# Fitting a nanobody to a CdiI immunity protein

How does a binder grip a surface where acidic and basic side chains crowd together with nonpolar ones? Charged groups need partners to replace the water they lose, while nonpolar groups need a close fit. That is the problem posed by a largely helical site on a CdiI immunity protein domain-containing protein from Luteimonas. All structures and binding effects here are computed, and none has been tested by experiment.

Target sequence: MSDFPALRNFLSAYFHQDWAVEHDTPGAVVDYFVEGESALQVAQLRDEIARLLEQGLDEDELAGQVRDLGSEYDPSLDGGNYQEWLRDIEERLTA

Starting nanobody: EVQLVESGGGVVQPGGSLRLSCVASRIAVSSISIAWYRQTPGNQRDWLATIYRSGSTDYADSVKGRFTVSRDNAKNTVYLQMNSLRPEDTALYYCRDIMDGYWGQGTLVTVSS

This is the structural model for those sequences.
């Protein structure tokens, strides 16, 4: 049971196993999504990220959720965290 | 490629203040979100504060009320204003481009009497 269909589609389709072959950086992936999708799809993703972040999950819980939704990018491998990454995506989706 | 350079570290007495700078190159600082971290020997880097592209800010509980992050787009610089410094604030301080994971080389802050 997933309450995050737009986020699942985004993570699984854009941050898939080969995302780094297609794009230089995670920021480029987000830009590609914004350029290629409708305003409605962008707004749905933004709202779902906000709702996930409102749950107050810790980093282990967030990482598990994001991985289960299909992401192959892990911001923690270079010292970052999932909360700041998701929050920054949300910020980039806000016009 | 994007480069971030921290400066402004130094030696200060407890209760003092310092302002750290994070200067961005090859990207406008207004187009990225920047976080400040610090690290003591043998420990993981601790998140302190973030300024997002929008100008929204967020702070770790340990520094809330004492540290302020801000941005000056004309100087392509993010600042960390540190007030009421304590010996436990002694660390190497880093700025980081959140989305793309770039780190600066760090600037040392020492708080000692």
């Amino acid at each position: 049971m997933s309450d995050f269909p737009a986020l699942r589609n985004f993570l699984s389709a854009y941050f898939h196993q080969d995302w780094a072959v297609e794009h230089d950086t995670p920021g480029a992936v987000v830009d590609y999504f914004v350029e290629g999708e409708s305003a409605l799809q962008v707004a749905q993703l933004r709202d779902e990220i906000a709702r996930l972040l409102e749950q107050g999950l810790d980093e282990d819980e967030l990482a598990g959720q994001v991985r289960d939704l299909g992401s192959e990018y892990d911001p923690s491998l270079d010292g970052g965290n999932y909360q700041e990454w998701l929050r920054d995506i949300e910020e980039r989706l806000t016009a | 490629e994007v480069q971030l350079v921290e400066s402004g570290g130094g030696v200060v007495q407890p209760g003092g203040s310092l302002r750290l700078s994070c200067v961005a190159s090859r990207i406008a600082v207004s187009s990225i979100s920047i976080a400040w971290y610090r690290q003591t020997p043998g420990n993981q880097r601790d998140w302190l504060a973030t300024i997002y592209r929008s100008g929204s800010t967020d702070y770790a509980d340990s520094v809330k009320g004492r540290f302020t992050v801000s941005r000056d787009n004309a100087k392509n610089t993010v600042y960390l204003q540190m007030n009421s410094l304590r010996p436990e604030d002694t660390a190497l301080y880093y700025c980081r481009d959140i989305m793309d994971g770039y780190w600066g080389q760090g600037t040392l802050v020492t708080v000692s009497s």

Numbering runs sequentially along each chain, not by an antibody scheme. Each candidate makes one replacement in the running best, initially the starting nanobody, and is compared with it.

## The CDR1 and CDR3 loops

Problem: Is the I32F variant a weaker or stronger partner for the target?

Solution: Weaker, the prediction says. In the binder's CDR1, I32 only grazes target R92, and phenylalanine does no more. Meanwhile, binder R96 loses its salt bridge to target D78, suggesting that the ring disturbs the interface from a distance.

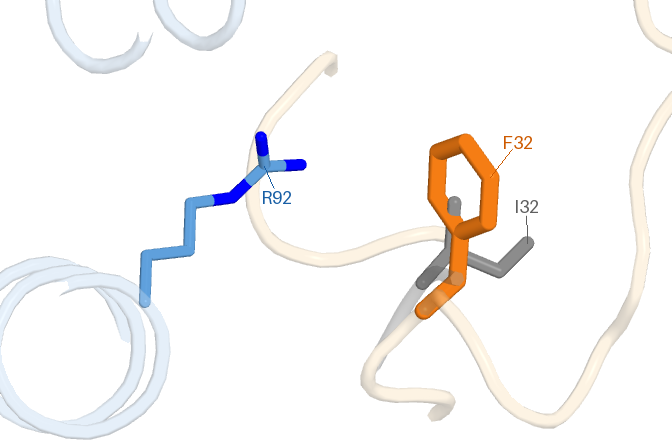
I32F near target R92, with the old side chain in gray, the new one in orange and the target in blue. The close-ups each come from a single predicted structure, whose polar contacts are dashed; only those that persist from model to model count as bonds in the text.

Problem: Would you expect M99Y to loosen the binder's hold?

Solution: Yes, the predicted hold is far looser. M99 in CDR3 nestles among target P26, G27, V30, W85, D88, I89 and R92. Tyrosine yields no reliable pose, so its contacts are unknown, but a rigid ring may not fit where flexible methionine does.

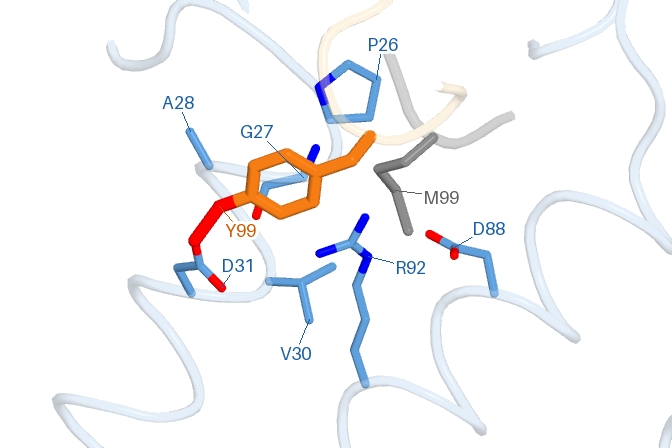
M99Y with target P26, G27, V30, D88 and R92.

Problem: Is the I32D variant predicted to be the better binder?

Solution: No, it is predicted to be much worse. Aspartate turns a glancing contact with target R92 into a salt bridge, but the bridge between binder R96 and target D78 disappears again. Charge at this formerly nonpolar position may cost more than the new pairing returns.

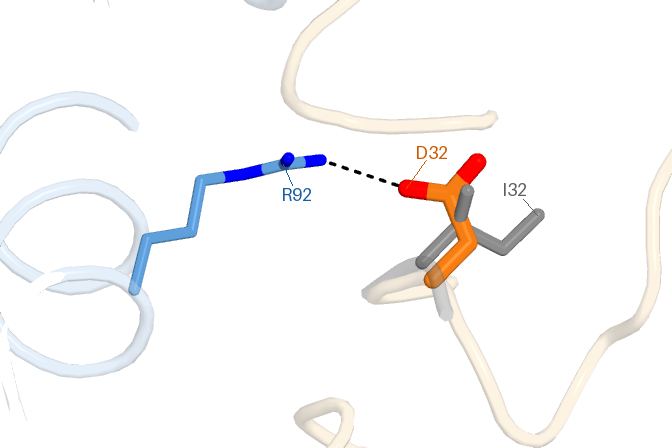
I32D beside target R92.

Problem: Does D100H do anything to binding at all?

Solution: Yes, it greatly weakens modeled binding. D100 in CDR3 rests against target T25 and hydrogen-bonds to it and to the G27 backbone, whereas histidine merely brushes T25 and R92. Binder M99 also loses target V30, and new framework contacts apparently cannot compensate.

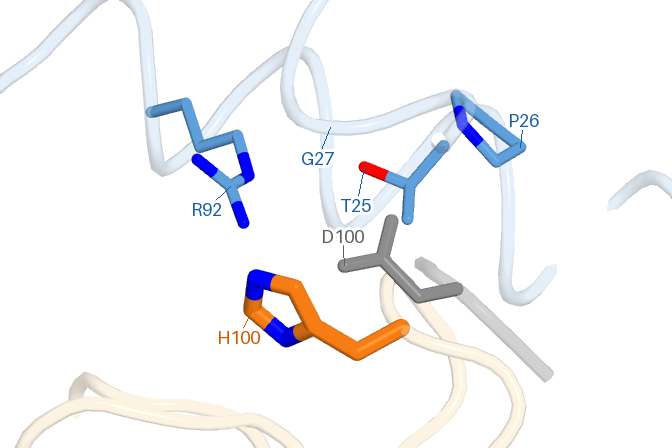
D100H with target T25, P26, G27 and R92.

Problem: Should I expect D100A to leave binding intact, or change it?

Solution: Expect a change for the worse. Alanine skims target T25 and P26, and its methyl group cannot accept aspartate's hydrogen bonds. Binder W47 and T50 gain hydrogen bonds to target E84, but binder R96 loses its salt bridges to D78 and E84.

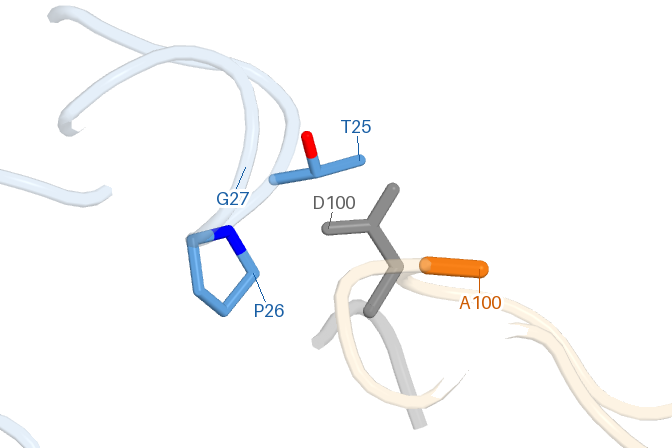
D100A with target T25, P26 and G27.

## CDR2 and CDR1 along the target's last helix

Problem: Say we put S54Y into the binder. Gain, loss, or no real change?

Solution: A large predicted loss. S54 in CDR2 hydrogen-bonds to target E91. Tyrosine instead lies against E91 and T94 and bonds to the T94 backbone, while binder R96 trades its salt bridge with target D78 for a backbone hydrogen bond. The new contacts seem poor substitutes.

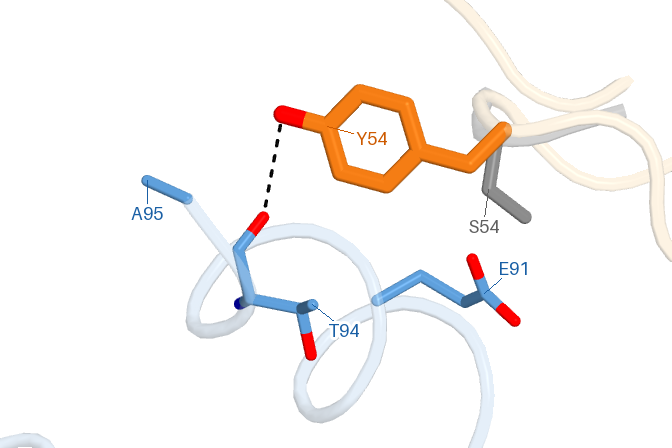
S54Y with target E91, T94 and A95.

Problem: Does S54V make a weaker or stronger partner?

Solution: A weaker one, as modeled. Valine has no hydroxyl and hardly reaches target E91. Binder S56 picks up a hydrogen bond to E91, as it does in the tyrosine candidate, yet both results suggest that the bond is better made from position 54.

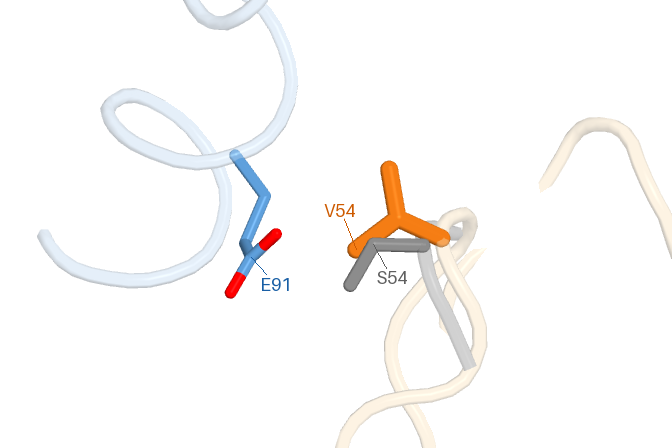
S54V beside target E91.

Problem: Would you expect I32Y to loosen the hold on the target?

Solution: Yes, the computed hold loosens. Tyrosine gives up isoleucine's faint contact with target R92, and binder Y52 parts from target D88. As with phenylalanine and aspartate here, binder R96 no longer forms its bridge to target D78.

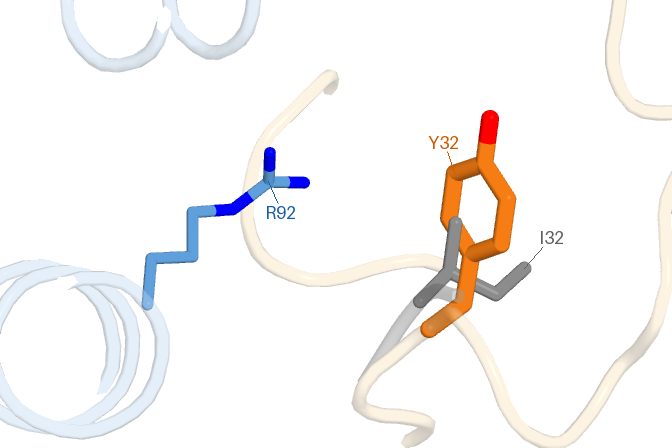
I32Y near target R92.

Problem: Is I32M predicted to give a better binder?

Solution: No, it is predicted to be comparable, so I32 stays. Methionine makes no lasting target contact. Target E84 exchanges its bonds to binder Y37 and R96 for bonds to W47 and T50. The R96 bridge to target D78 survives, which may separate methionine from the other replacements here.

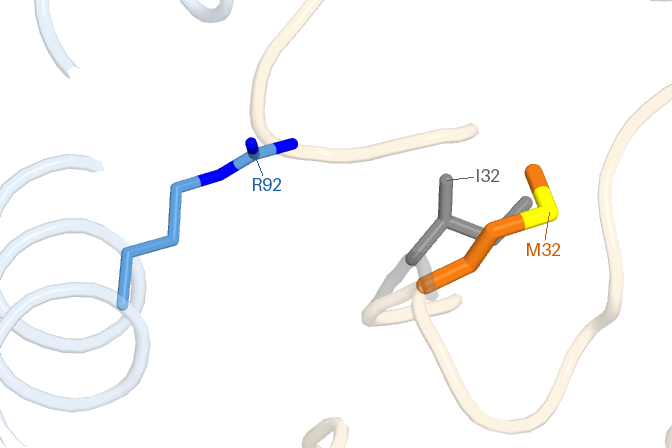
I32M near target R92.

## Across CDR2 and CDR3

Problem: Does T50R do anything to binding?

Solution: Yes, predicted binding falls sharply. T50 in CDR2 lightly touches target E84, so arginine might look like a natural partner for that acid. No dependable pose emerges, however; perhaps the long side chain has too little room.

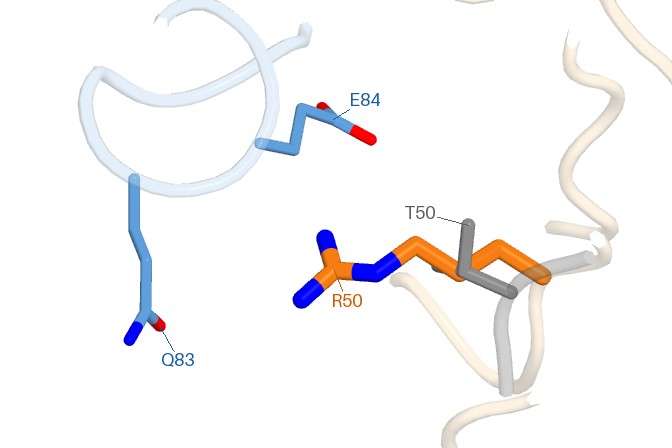
T50R with target Q83 and E84.

Problem: Should I expect D100G to preserve binding, or change it?

Solution: Change it, for the worse by prediction. Glycine retains only a trace of contact with target T25, without aspartate's hydrogen bonds. Binder M99 gains a backbone hydrogen bond to target G27 but loses V30, so aspartate may also help position its neighbor.

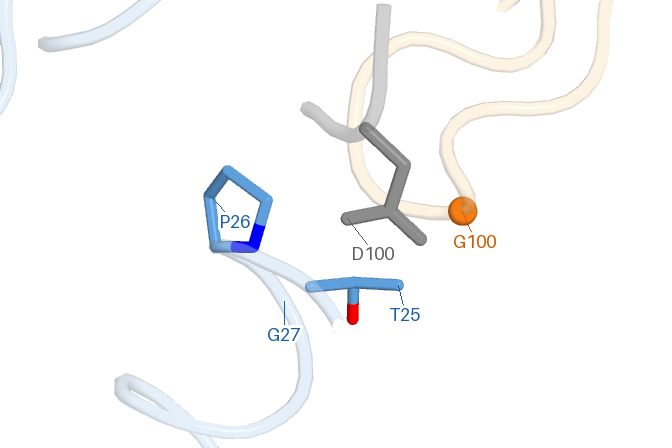
D100G with target T25, P26 and G27.

Problem: Say we introduce R53L. Gain, loss, or no real change?

Solution: A predicted gain, and this candidate becomes the running best. R53 in CDR2 presses against target R92, bringing like charges together. Leucine keeps that packing and extends it to target E91. It probably relieves repulsion while covering the hydrocarbon stems of these charged residues.

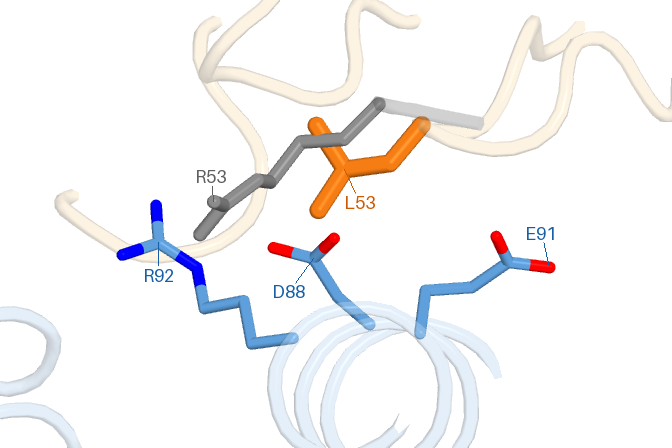
R53L with target D88, E91 and R92.

Problem: With R53L in place, is the I98V variant a weaker or stronger partner?

Solution: Stronger, as computed, so I98V joins R53L in the running best. I98 in CDR3 leans on target E84, while valine, one carbon smaller, meets both E84 and D88. The trimmed side chain may let the loop settle more snugly against the helix.

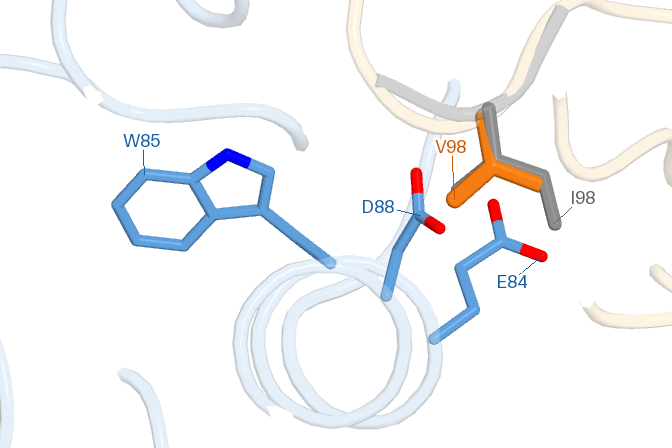
I98V with target E84, W85 and D88.

## Around the three binding loops

Problem: Would you expect D100V to loosen this binder's hold?

Solution: Yes, it is predicted to loosen. Valine scarcely meets target T25 and cannot reproduce aspartate's hydrogen bonds, a lack shared by histidine, alanine and glycine. Binder R96 also loses its bridge to target D78, and binder V98 slips off target D88.

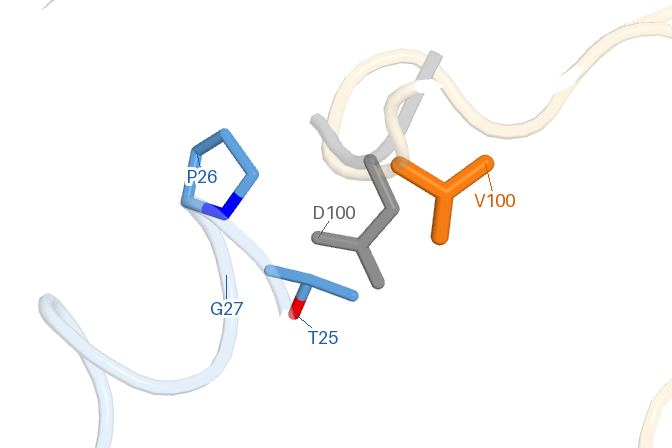
D100V with target T25, P26 and G27.

Problem: Is the S33H variant predicted to be the better binder?

Solution: No, it is predicted to be far worse. S33 in CDR1 hydrogen-bonds to target D88. The histidine candidate cannot be placed with confidence, so crowding by the larger ring is only a plausible explanation.

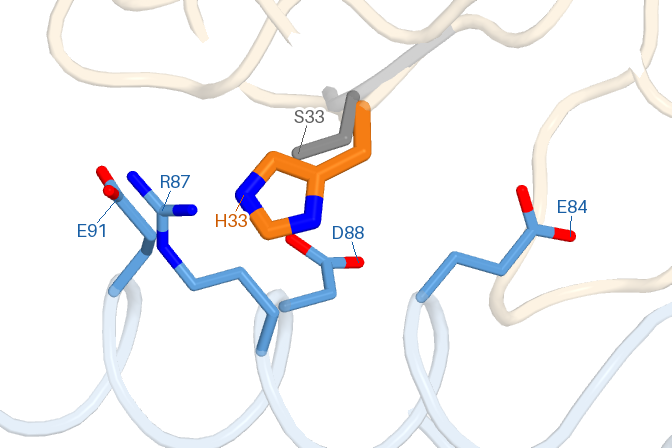
S33H laid onto the earlier design's pose, with target E84, R87, D88 and E91.

Problem: Does Y102H affect binding at all?

Solution: Not really; it is modeled as neutral, and Y102 stays. This CDR3 tyrosine only brushes target T25, and histidine finds no steady partner. Binder W47 loses the hydrogen bond to target E84 that it makes in the running best, apparently at little cost.

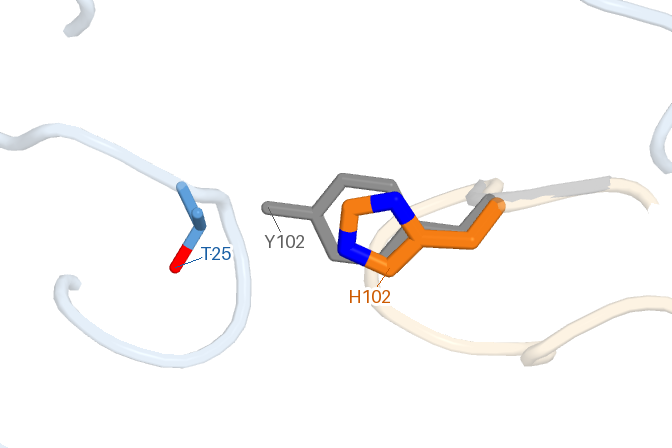
Y102H near target T25.

Problem: Should I expect L53A to leave binding intact, or change it?

Solution: Expect a large change for the worse. Alanine loses leucine's packing on target E91 and R92. Hydrogen bonds from the binder's S54 backbone to E91 and from W47 to E84 also vanish. Removing the charge at position 53 thus seems insufficient without enough bulk to reach the helix.

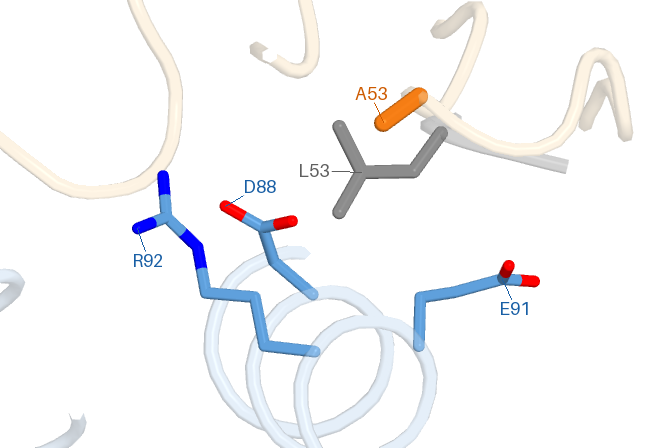
L53A with target D88, E91 and R92.

## The whole interface

The best design overall carries R53L/I98V. It is predicted to bind far better than the starting nanobody, and its interface is modeled with confidence.

Final sequence: EVQLVESGGGVVQPGGSLRLSCVASRIAVSSISIAWYRQTPGNQRDWLATIYLSGSTDYADSVKGRFTVSRDNAKNTVYLQMNSLRPEDTALYYCRDVMDGYWGQGTLVTVSS

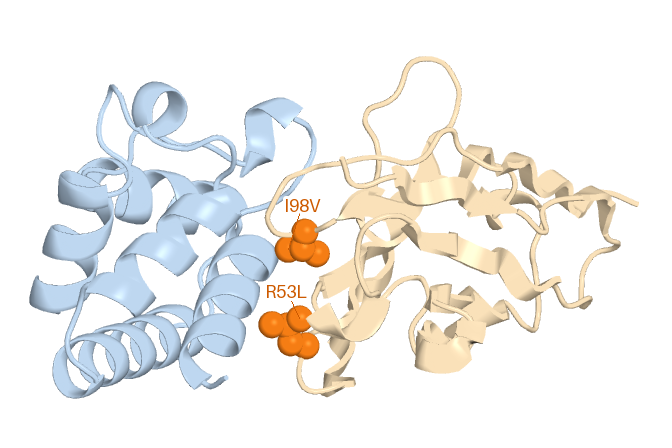
The final complex, with the target in pale blue, the binder in pale orange and the R53L/I98V side chains as orange spheres.

The predictions favor nonpolar side chains of well-matched size, even against charged target residues: leucine at binder position 53 against E91 and R92, valine at 98 against E84 and D88, and methionine at 99 among V30, W85, I89 and their neighbors.

Around these, they favor small polar side chains: serine at 33 for target D88, serine at 54 for E91, and aspartate at 100 for T25 and the G27 backbone. In the final model, binder R96 forms salt bridges with target D78 and E84, and binder D58 with target R87, while framework Y37, W47 and W103 add hydrogen bonds, though no candidate tests these positions directly.

The predictions argue against a positive charge or a very short side chain at binder position 53, rings at 33, 54 or 99, arginine at 50, aromatic or acidic residues at 32, and giving up the hydrogen bonds at 54 or 100. They favor a new contact only when its benefit outweighs what it disturbs elsewhere.